The target is a bacterial type III secretion system chaperone.

Target sequence: MTVEALERALTAAGFSGVEQVDGVVYARLTAADGEFTARPLGQGCELALCRSVRAADWQMAEWALHHPDAPLDLWQGETRLRLVVMPDGAALARWAALAEAFVLASTRWRKGQRDRGEGW

Starting binder sequence: SEMEILEQMEAKLPKDYAHGRSYLMTLIEKEGSKEAERMLAELKASYLAQMAEIHRAQARVARQ

Here is the predicted structure of the unmutated complex.
Amino acid sequence: MTVEALERALTAAGFSGVEQVDGVVYARLTAADGEFTARPLGQGCELALCRSVRAADWQMAEWALHHPDAPLDLWQGETRLRLVVMPDGAALARWAALAEAFVLASTRWRKGQRDRGEGW
Amino acid sequence: SEMEILEQMEAKLPKDYAHGRSYLMTLIEKEGSKEAERMLAELKASYLAQMAEIHRAQARVARQ
């Protein structure tokens, strides 16, 4: 799919701050404080959201049990949520809910680390 | 090598842009900051210019 079609799909789904920059679509969640990227991938797209926290191995494993189609990875010291979908309205609504859950979980992980002095 | 350096820069700049953009967009959306709007426009222009420069340099090296 084209980056222009992807930009239109994210705008139609109700995400805010939707803008294409250098072949990547940036968008923001509305129910949580998070920015994600969308990149064309074949007929669909890759959605990705990064958080400035290093998830522990057990946290990533627990996440994968509940979200096998969207496992977490560590990328340059951050935790990344990725989902590959055909960006229809139902898929993007599921992404919004999934990304919100990830933002909330990662916020708790970061607060726990700061309270224990393990991170930033 | 020159190509390895260019590849490292090509990987790093989008991440730096995404971080700066995320911060400035928060200021724009939550505070209506006109200064953040100007800063974001400058950040975007600088990012695009640097990426174009890297891509031109990669093409030059690839022809060698």
């Amino acid at each position: 799919m084209t980056v222009e079609a992807l930009e239109r799909a994210l705008t139609a789904a109700g995400f805010s701050g939707v803008e294409q920059v250098d072949g990547v679509v940036y968008a923001r969640l509305t129910a949580a404080d998070g920015e994600f990227t969308a990149r064309p991938l074949g007929q669909g797209c890759e959605l990705a959201l990064c958080r400035s926290v290093r998830a522990a191995d057990w946290q990533m494993a627990e996440w994968a049990l509940h979200h096998p189609d969207a496992p977490l990875d560590l990328w340059q010291g951050e935790t990344r949520l990725r989902l590959v979908v055909m960006p229809d309205g139902a898929a993007l609504a599921r992404w919004a809910a999934l990304a919100e859950a990830f933002v909330l979980a990662s916020t708790r992980w970061r607060k726990g680390q700061r309270d224990r002095g393990e991170g930033w | 090598s020159e190509m390895e350096i260019l590849e490292q820069m090509e990987a790093k700049l989008p991440k730096d842009y995404a971080h700066g953009r995320s911060y400035l967009m928060t200021l724009i959306e939550k505070e209506g900051s006109k200064e953040a709007e100007r800063m974001l426009a400058e950040l975007k222009a600088s990012y695009l210019a640097q990426m174009a420069e890297i891509h031109r340099a990669q093409a030059r090296v690839a022809r060698q």

All structures here are computed rather than measured, as is every judgment that an edit strengthens, weakens or preserves binding.

## Round 1: position 19

The starting design is the first parent, and the edit is H to Y at position 19, in helix 1, where the histidine hydrogen-bonds to the target's E78. The result is a predicted loss. Tyrosine keeps that bond and reaches the target's C50, but among other shifts, binder K15 loses its bond to the backbone of target Q76. The larger ring may be unsettling its neighbor.

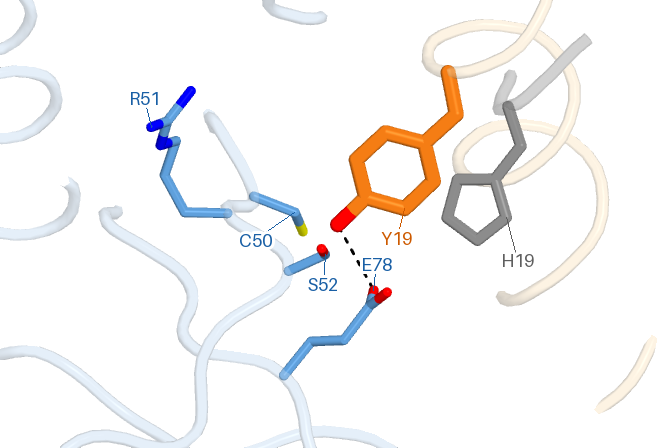
H to Y at position 19, with the old side chain gray, the new one orange, and target residues C50, R51, S52 and E78 blue. Here and below, any dashes link polar atoms that lie close in one sampled model; the description keeps to bonds found in a majority of the models.

## Round 2: positions 15, 21 and 25

Helix 1 takes K to L at position 15, R to Q at 21 and M to L at 25. On the target, the lysine contacts W75, Q76 and E78, the arginine forms salt bridges with E19 and E35, and the methionine leans on R28. The variant is predicted to bind far worse and cannot be placed reliably. Losing two positive charges opposite acidic residues is a plausible cause, though no edit can be singled out.

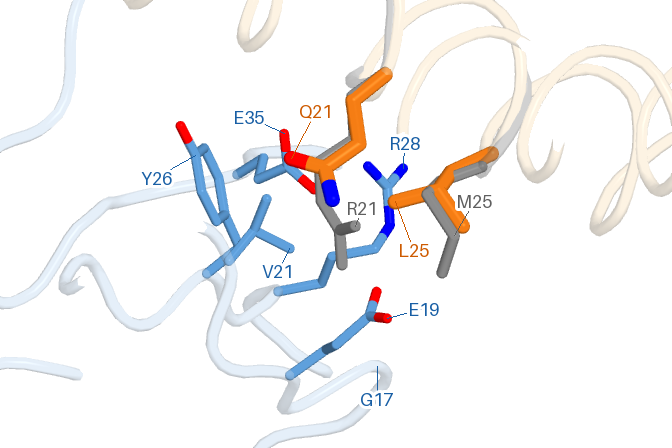
R to Q at position 21 and M to L at 25, overlaid on the parent's pose near target E19, Y26, R28 and E35.

## Round 3: position 21

The only edit is R to K at position 21. Besides its salt bridges, the arginine lies against the target's Y26 and hydrogen-bonds to the backbone of target G17. A large loss is predicted, with no dependable binding mode. Charge alone seems insufficient: lysine probably cannot span several partners as arginine's broad guanidinium group does.

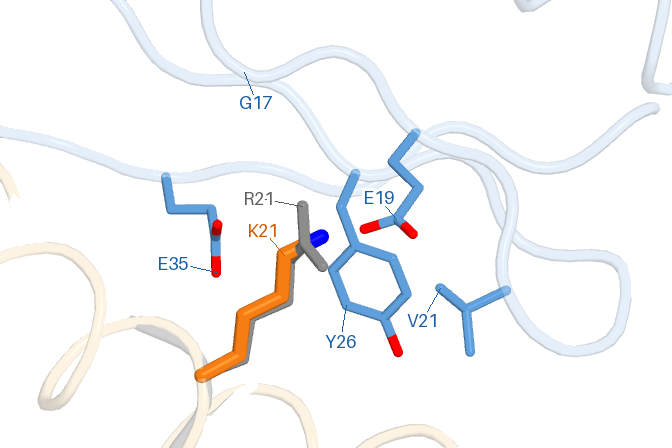
R to K at position 21, overlaid on the parent's pose among target G17, E19, Y26 and E35.

## Round 4: position 15

Next is K to H at position 15. The lysine runs along the target's W75 and Q76 and forms a salt bridge with its E78. This edit is predicted to be helpful, and the variant becomes the parent. Histidine sits against target C50 and W75 and hydrogen-bonds to E78, while binder Y47 gains a bond to target Y26. A compact ring may suit this spot because it stays polar and has less flexibility to lose.

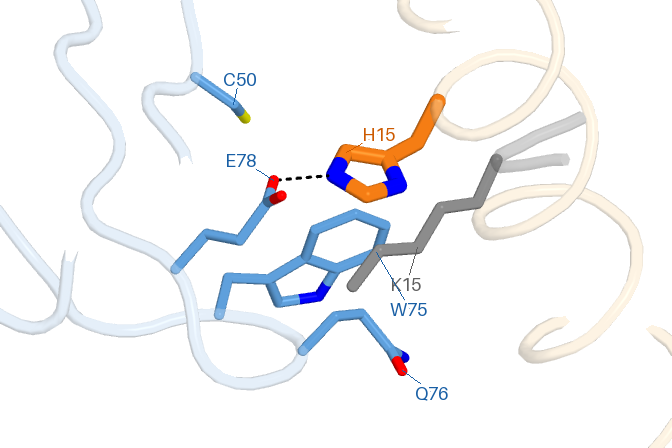
K to H at position 15, beside target C50, W75, Q76 and E78.

## Round 5: position 29

Further along helix 1, E to F at position 29 replaces a glutamate paired with the target's R28. The variant is expected to be a much weaker binder. Phenylalanine only grazes R28, so in this parent the salt bridge appears to be given up for almost nothing.

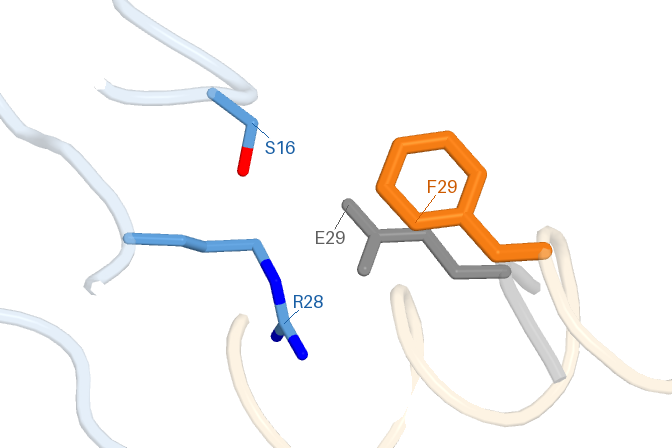
E to F at position 29, with target S16 and R28.

## Round 6: positions 15, 29 and 44

The edits are H to N at position 15, E to L at 29 and, in helix 2, K to E at 44. On the target, the histidine meets C50, W75 and E78, the glutamate R28, and the lysine E19 and V21. Together they are predicted to impair binding. The binder adopts a different pose, with L29 against target V84, V85 and M86 and E44 lacking a stable partner. Removing one salt bridge and reversing a charge in another may disfavor the original site.

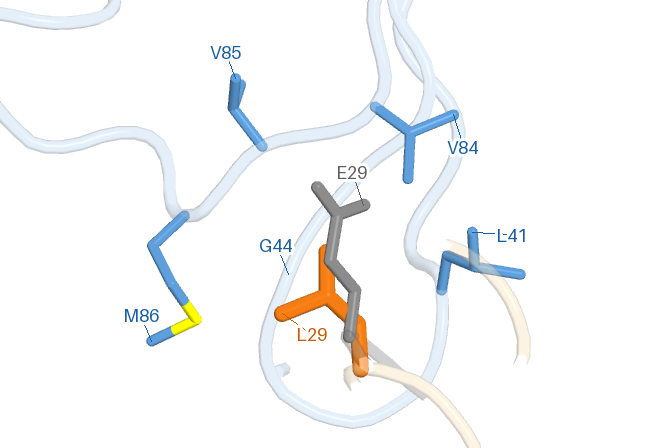
E to L at position 29, with the parent overlaid on the new pose near target V84, V85 and M86.

## Round 7: positions 14, 21 and 47

This round combines P to S at position 14, R to Q at 21 and Y to G at 47. The proline brushes target Y26 and R39, the arginine bridges target E19 and E35, and the tyrosine, from helix 2, covers target V21 and Y26. The set is predicted to be very harmful, and no convincing complex emerges. Losing R21 could suffice, but glycine also removes a ring and may weaken the helix.

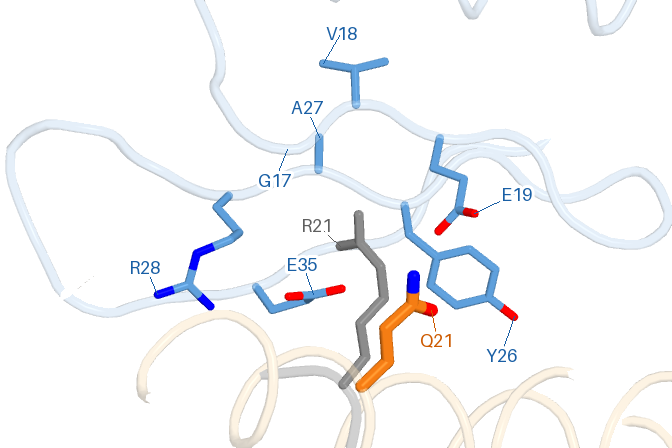
R to Q at position 21, overlaid on the parent's pose near target G17, E19, Y26 and E35.

## Round 8: positions 17, 21 and 47

Here we have Y to V at position 17, R to H at 21 and Y to L at 47. All three original side chains touch the target's Y26. Binding is predicted to be far worse, and the binder's placement is uncertain. The shorter replacements probably dismantle the cluster around Y26, though their effects cannot be separated.

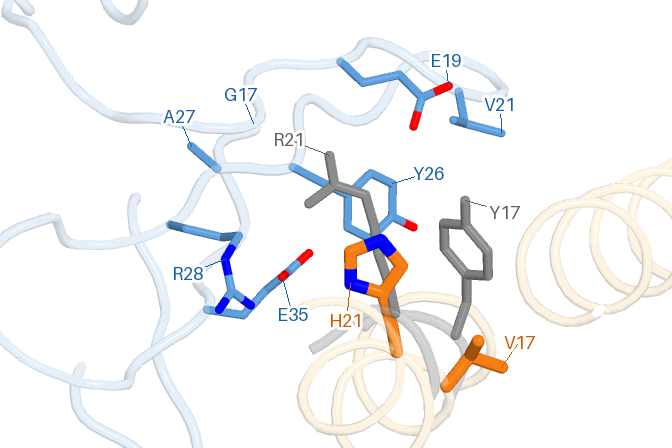
R to H at position 21 and Y to V at 17, overlaid on the parent's pose near target E19, V21, Y26 and E35.

## Round 9: position 25

M to E at position 25 changes the helix 1 residue resting on the target's R28. The predicted loss is large, leaving no trustworthy pose. One might expect a salt bridge to R28, but target E35 is also nearby, so repulsion or lost nonpolar contact may dominate.

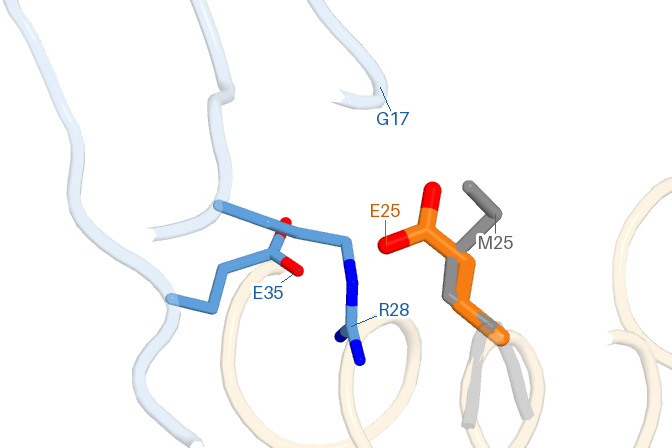
M to E at position 25, overlaid on the parent's pose beside target G17, R28 and E35.

## Round 10: position 51

In helix 2, M to Y at position 51 replaces a side chain that just reaches the target's D22. This is predicted to impair binding severely. Tyrosine actually makes fuller contact with D22, so the contacts do not explain the result.

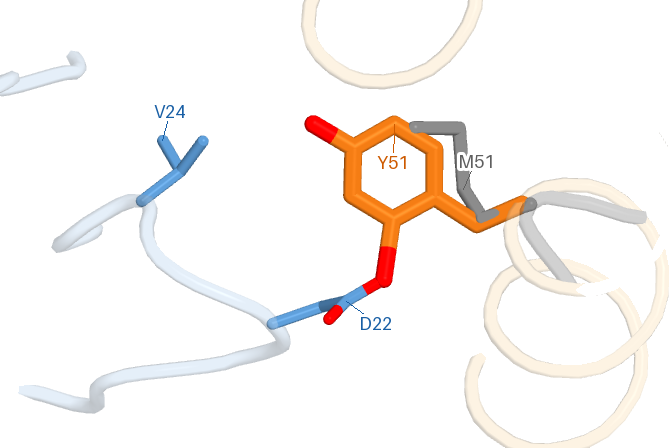
M to Y at position 51, with target D22 and V24.

## Round 11: position 21

R to F at position 21 puts an aromatic ring where arginine meets the target's Y26, E19 and E35. The variant is expected to be a far weaker binder, and its pose is unresolved. Phenylalanine offers a flat face but no charge or hydrogen-bond donors, which this acidic spot probably needs.

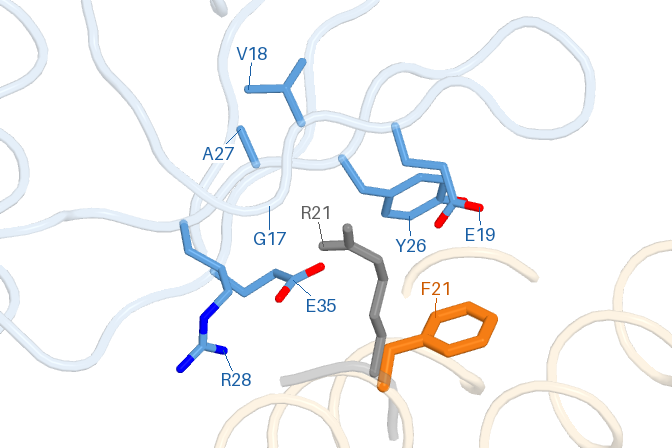
R to F at position 21, overlaid on the parent's pose among target G17, E19, Y26 and E35.

## Round 12: position 18

A to G at position 18 removes a helix 1 methyl group that touches the target's Y26. The edit is predicted to be harmless, but brings no gain and is not kept. Binder Y47 loses its hydrogen bond to Y26 while the backbone of binder P14 gains one, so the changes may cancel.

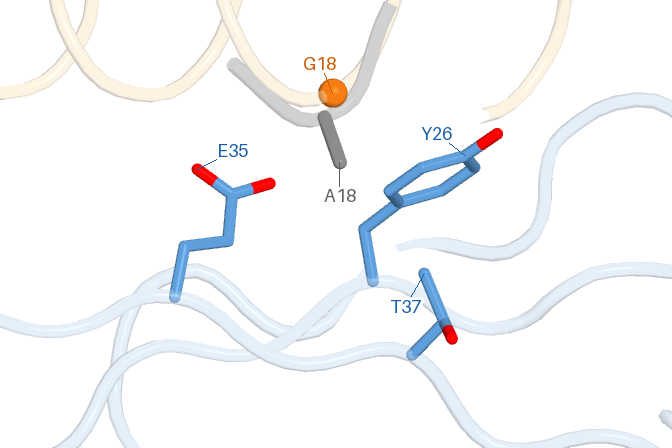
A to G at position 18, near target Y26, E35 and T37.

## Round 13: position 14

P to F at position 14 replaces the helix 1 proline that skims the target's Y26 and R39. This is a predicted gain, and it is carried forward. The ring settles against target V24, T37 and W75. Burying that largely nonpolar patch seems to outweigh losses elsewhere, including binder R21's bond to the backbone of target G17.

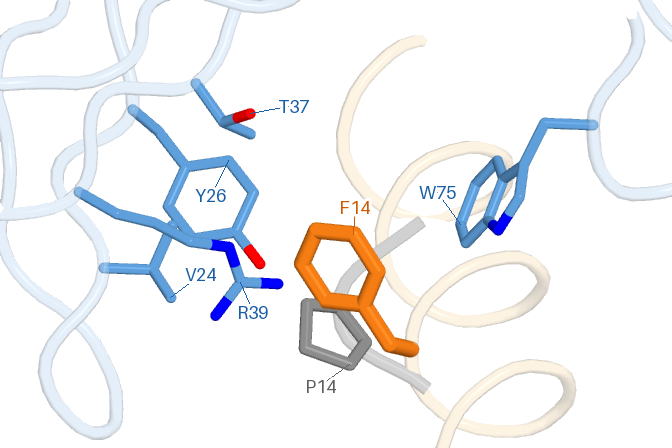
P to F at position 14, with target V24, Y26, T37, R39 and W75.

## Round 14: positions 18, 22 and 29

Helix 1 takes A to S at position 18, S to R at 22 and E to F at 29. In this parent the alanine lightly touches target Y26 and E35, the serine grazes target R28 and E35, and the glutamate pairs with R28. The combination is predicted to bind better and becomes the parent.

Binder S18 hydrogen-bonds to target Y26, R22 bonds to target S52 and forms a salt bridge with target E78, and F29 lies against target R28. Since F29 alone is a large predicted loss in round 5, the new polar contacts may be compensating for it, or the changed surroundings may suit it better. No single edit can take the credit.

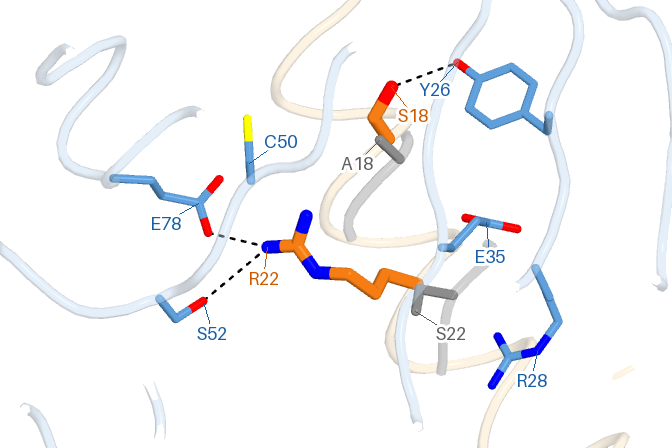
S to R at position 22 and A to S at 18, with target Y26, E35, S52 and E78.

## Round 15: position 14

F to Y at position 14 adds a hydroxyl to the ring lodged among the target's V24, T37, R39 and W75. It is predicted to be very harmful, and no reliable pose remains. The patch may lack room or a hydrogen-bond partner for the hydroxyl.

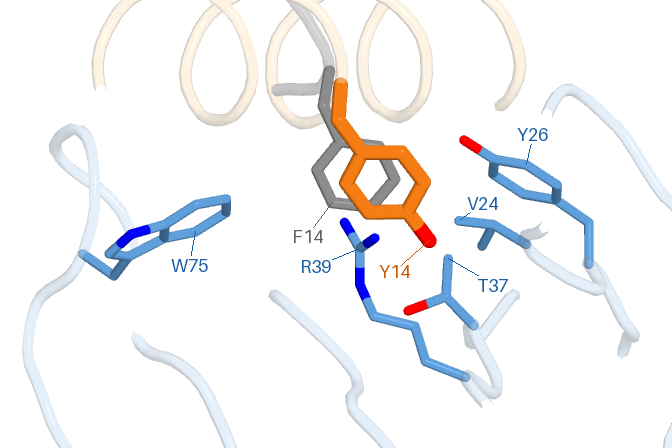
F to Y at position 14, overlaid on the parent's pose among target V24, T37, R39 and W75.

## Round 16: position 12

K to Y at position 12 alters a helix 1 residue in marginal contact with the target's Q76. The variant is predicted to bind worse. Tyrosine is equally peripheral, while binder R22 gains contact with target C50 and binder H55 loses its bond to target D22. These shifts give no clear explanation.

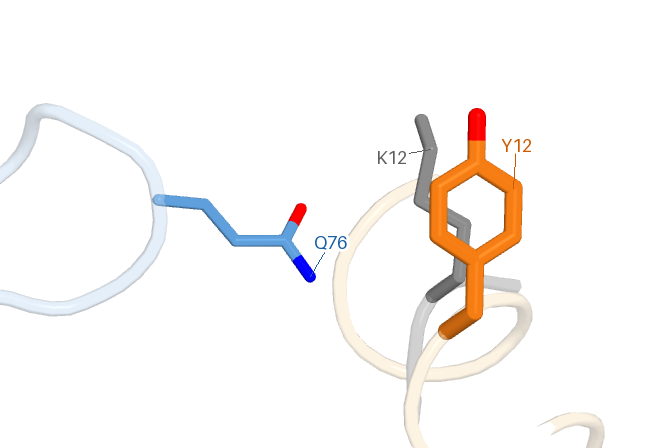
K to Y at position 12, beside target Q76.

## What the target wants

The best design is that of round 14, which carries F14, H15, S18, R22 and F29 and is predicted to bind far better than the start.

Final binder sequence: SEMEILEQMEAKLFHDYSHGRRYLMTLIFKEGSKEAERMLAELKASYLAQMAEIHRAQARVARQ

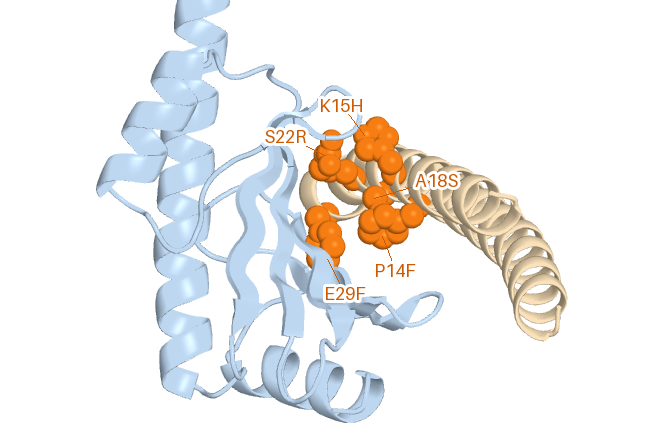
The final complex, with the target pale blue, the binder pale orange, and side chains that differ from the start as orange spheres.

The predictions favor arginine at binder position 21, between the target's E19 and E35, and phenylalanine at 14, on the target's V24, T37 and W75. Histidine is preferred to lysine at 15, beside target W75 and E78. Serine at 18, arginine at 22 and phenylalanine at 29 are supported only as a group. The modelled interface also retains binder Y17 and Y47 over target V21, and binder K44 opposite target E19, though none is tested alone.

The predictions argue against replacing R21, even with lysine, putting an acid at 25, or trading the salt bridge at 29 for a ring without other changes. They also disfavor tyrosine at 12, 14, 19 and 51. Overall, they favor well-placed basic side chains and hydrogen-bond donors facing the target's glutamates, with a nonpolar ring on the patch beside its W75.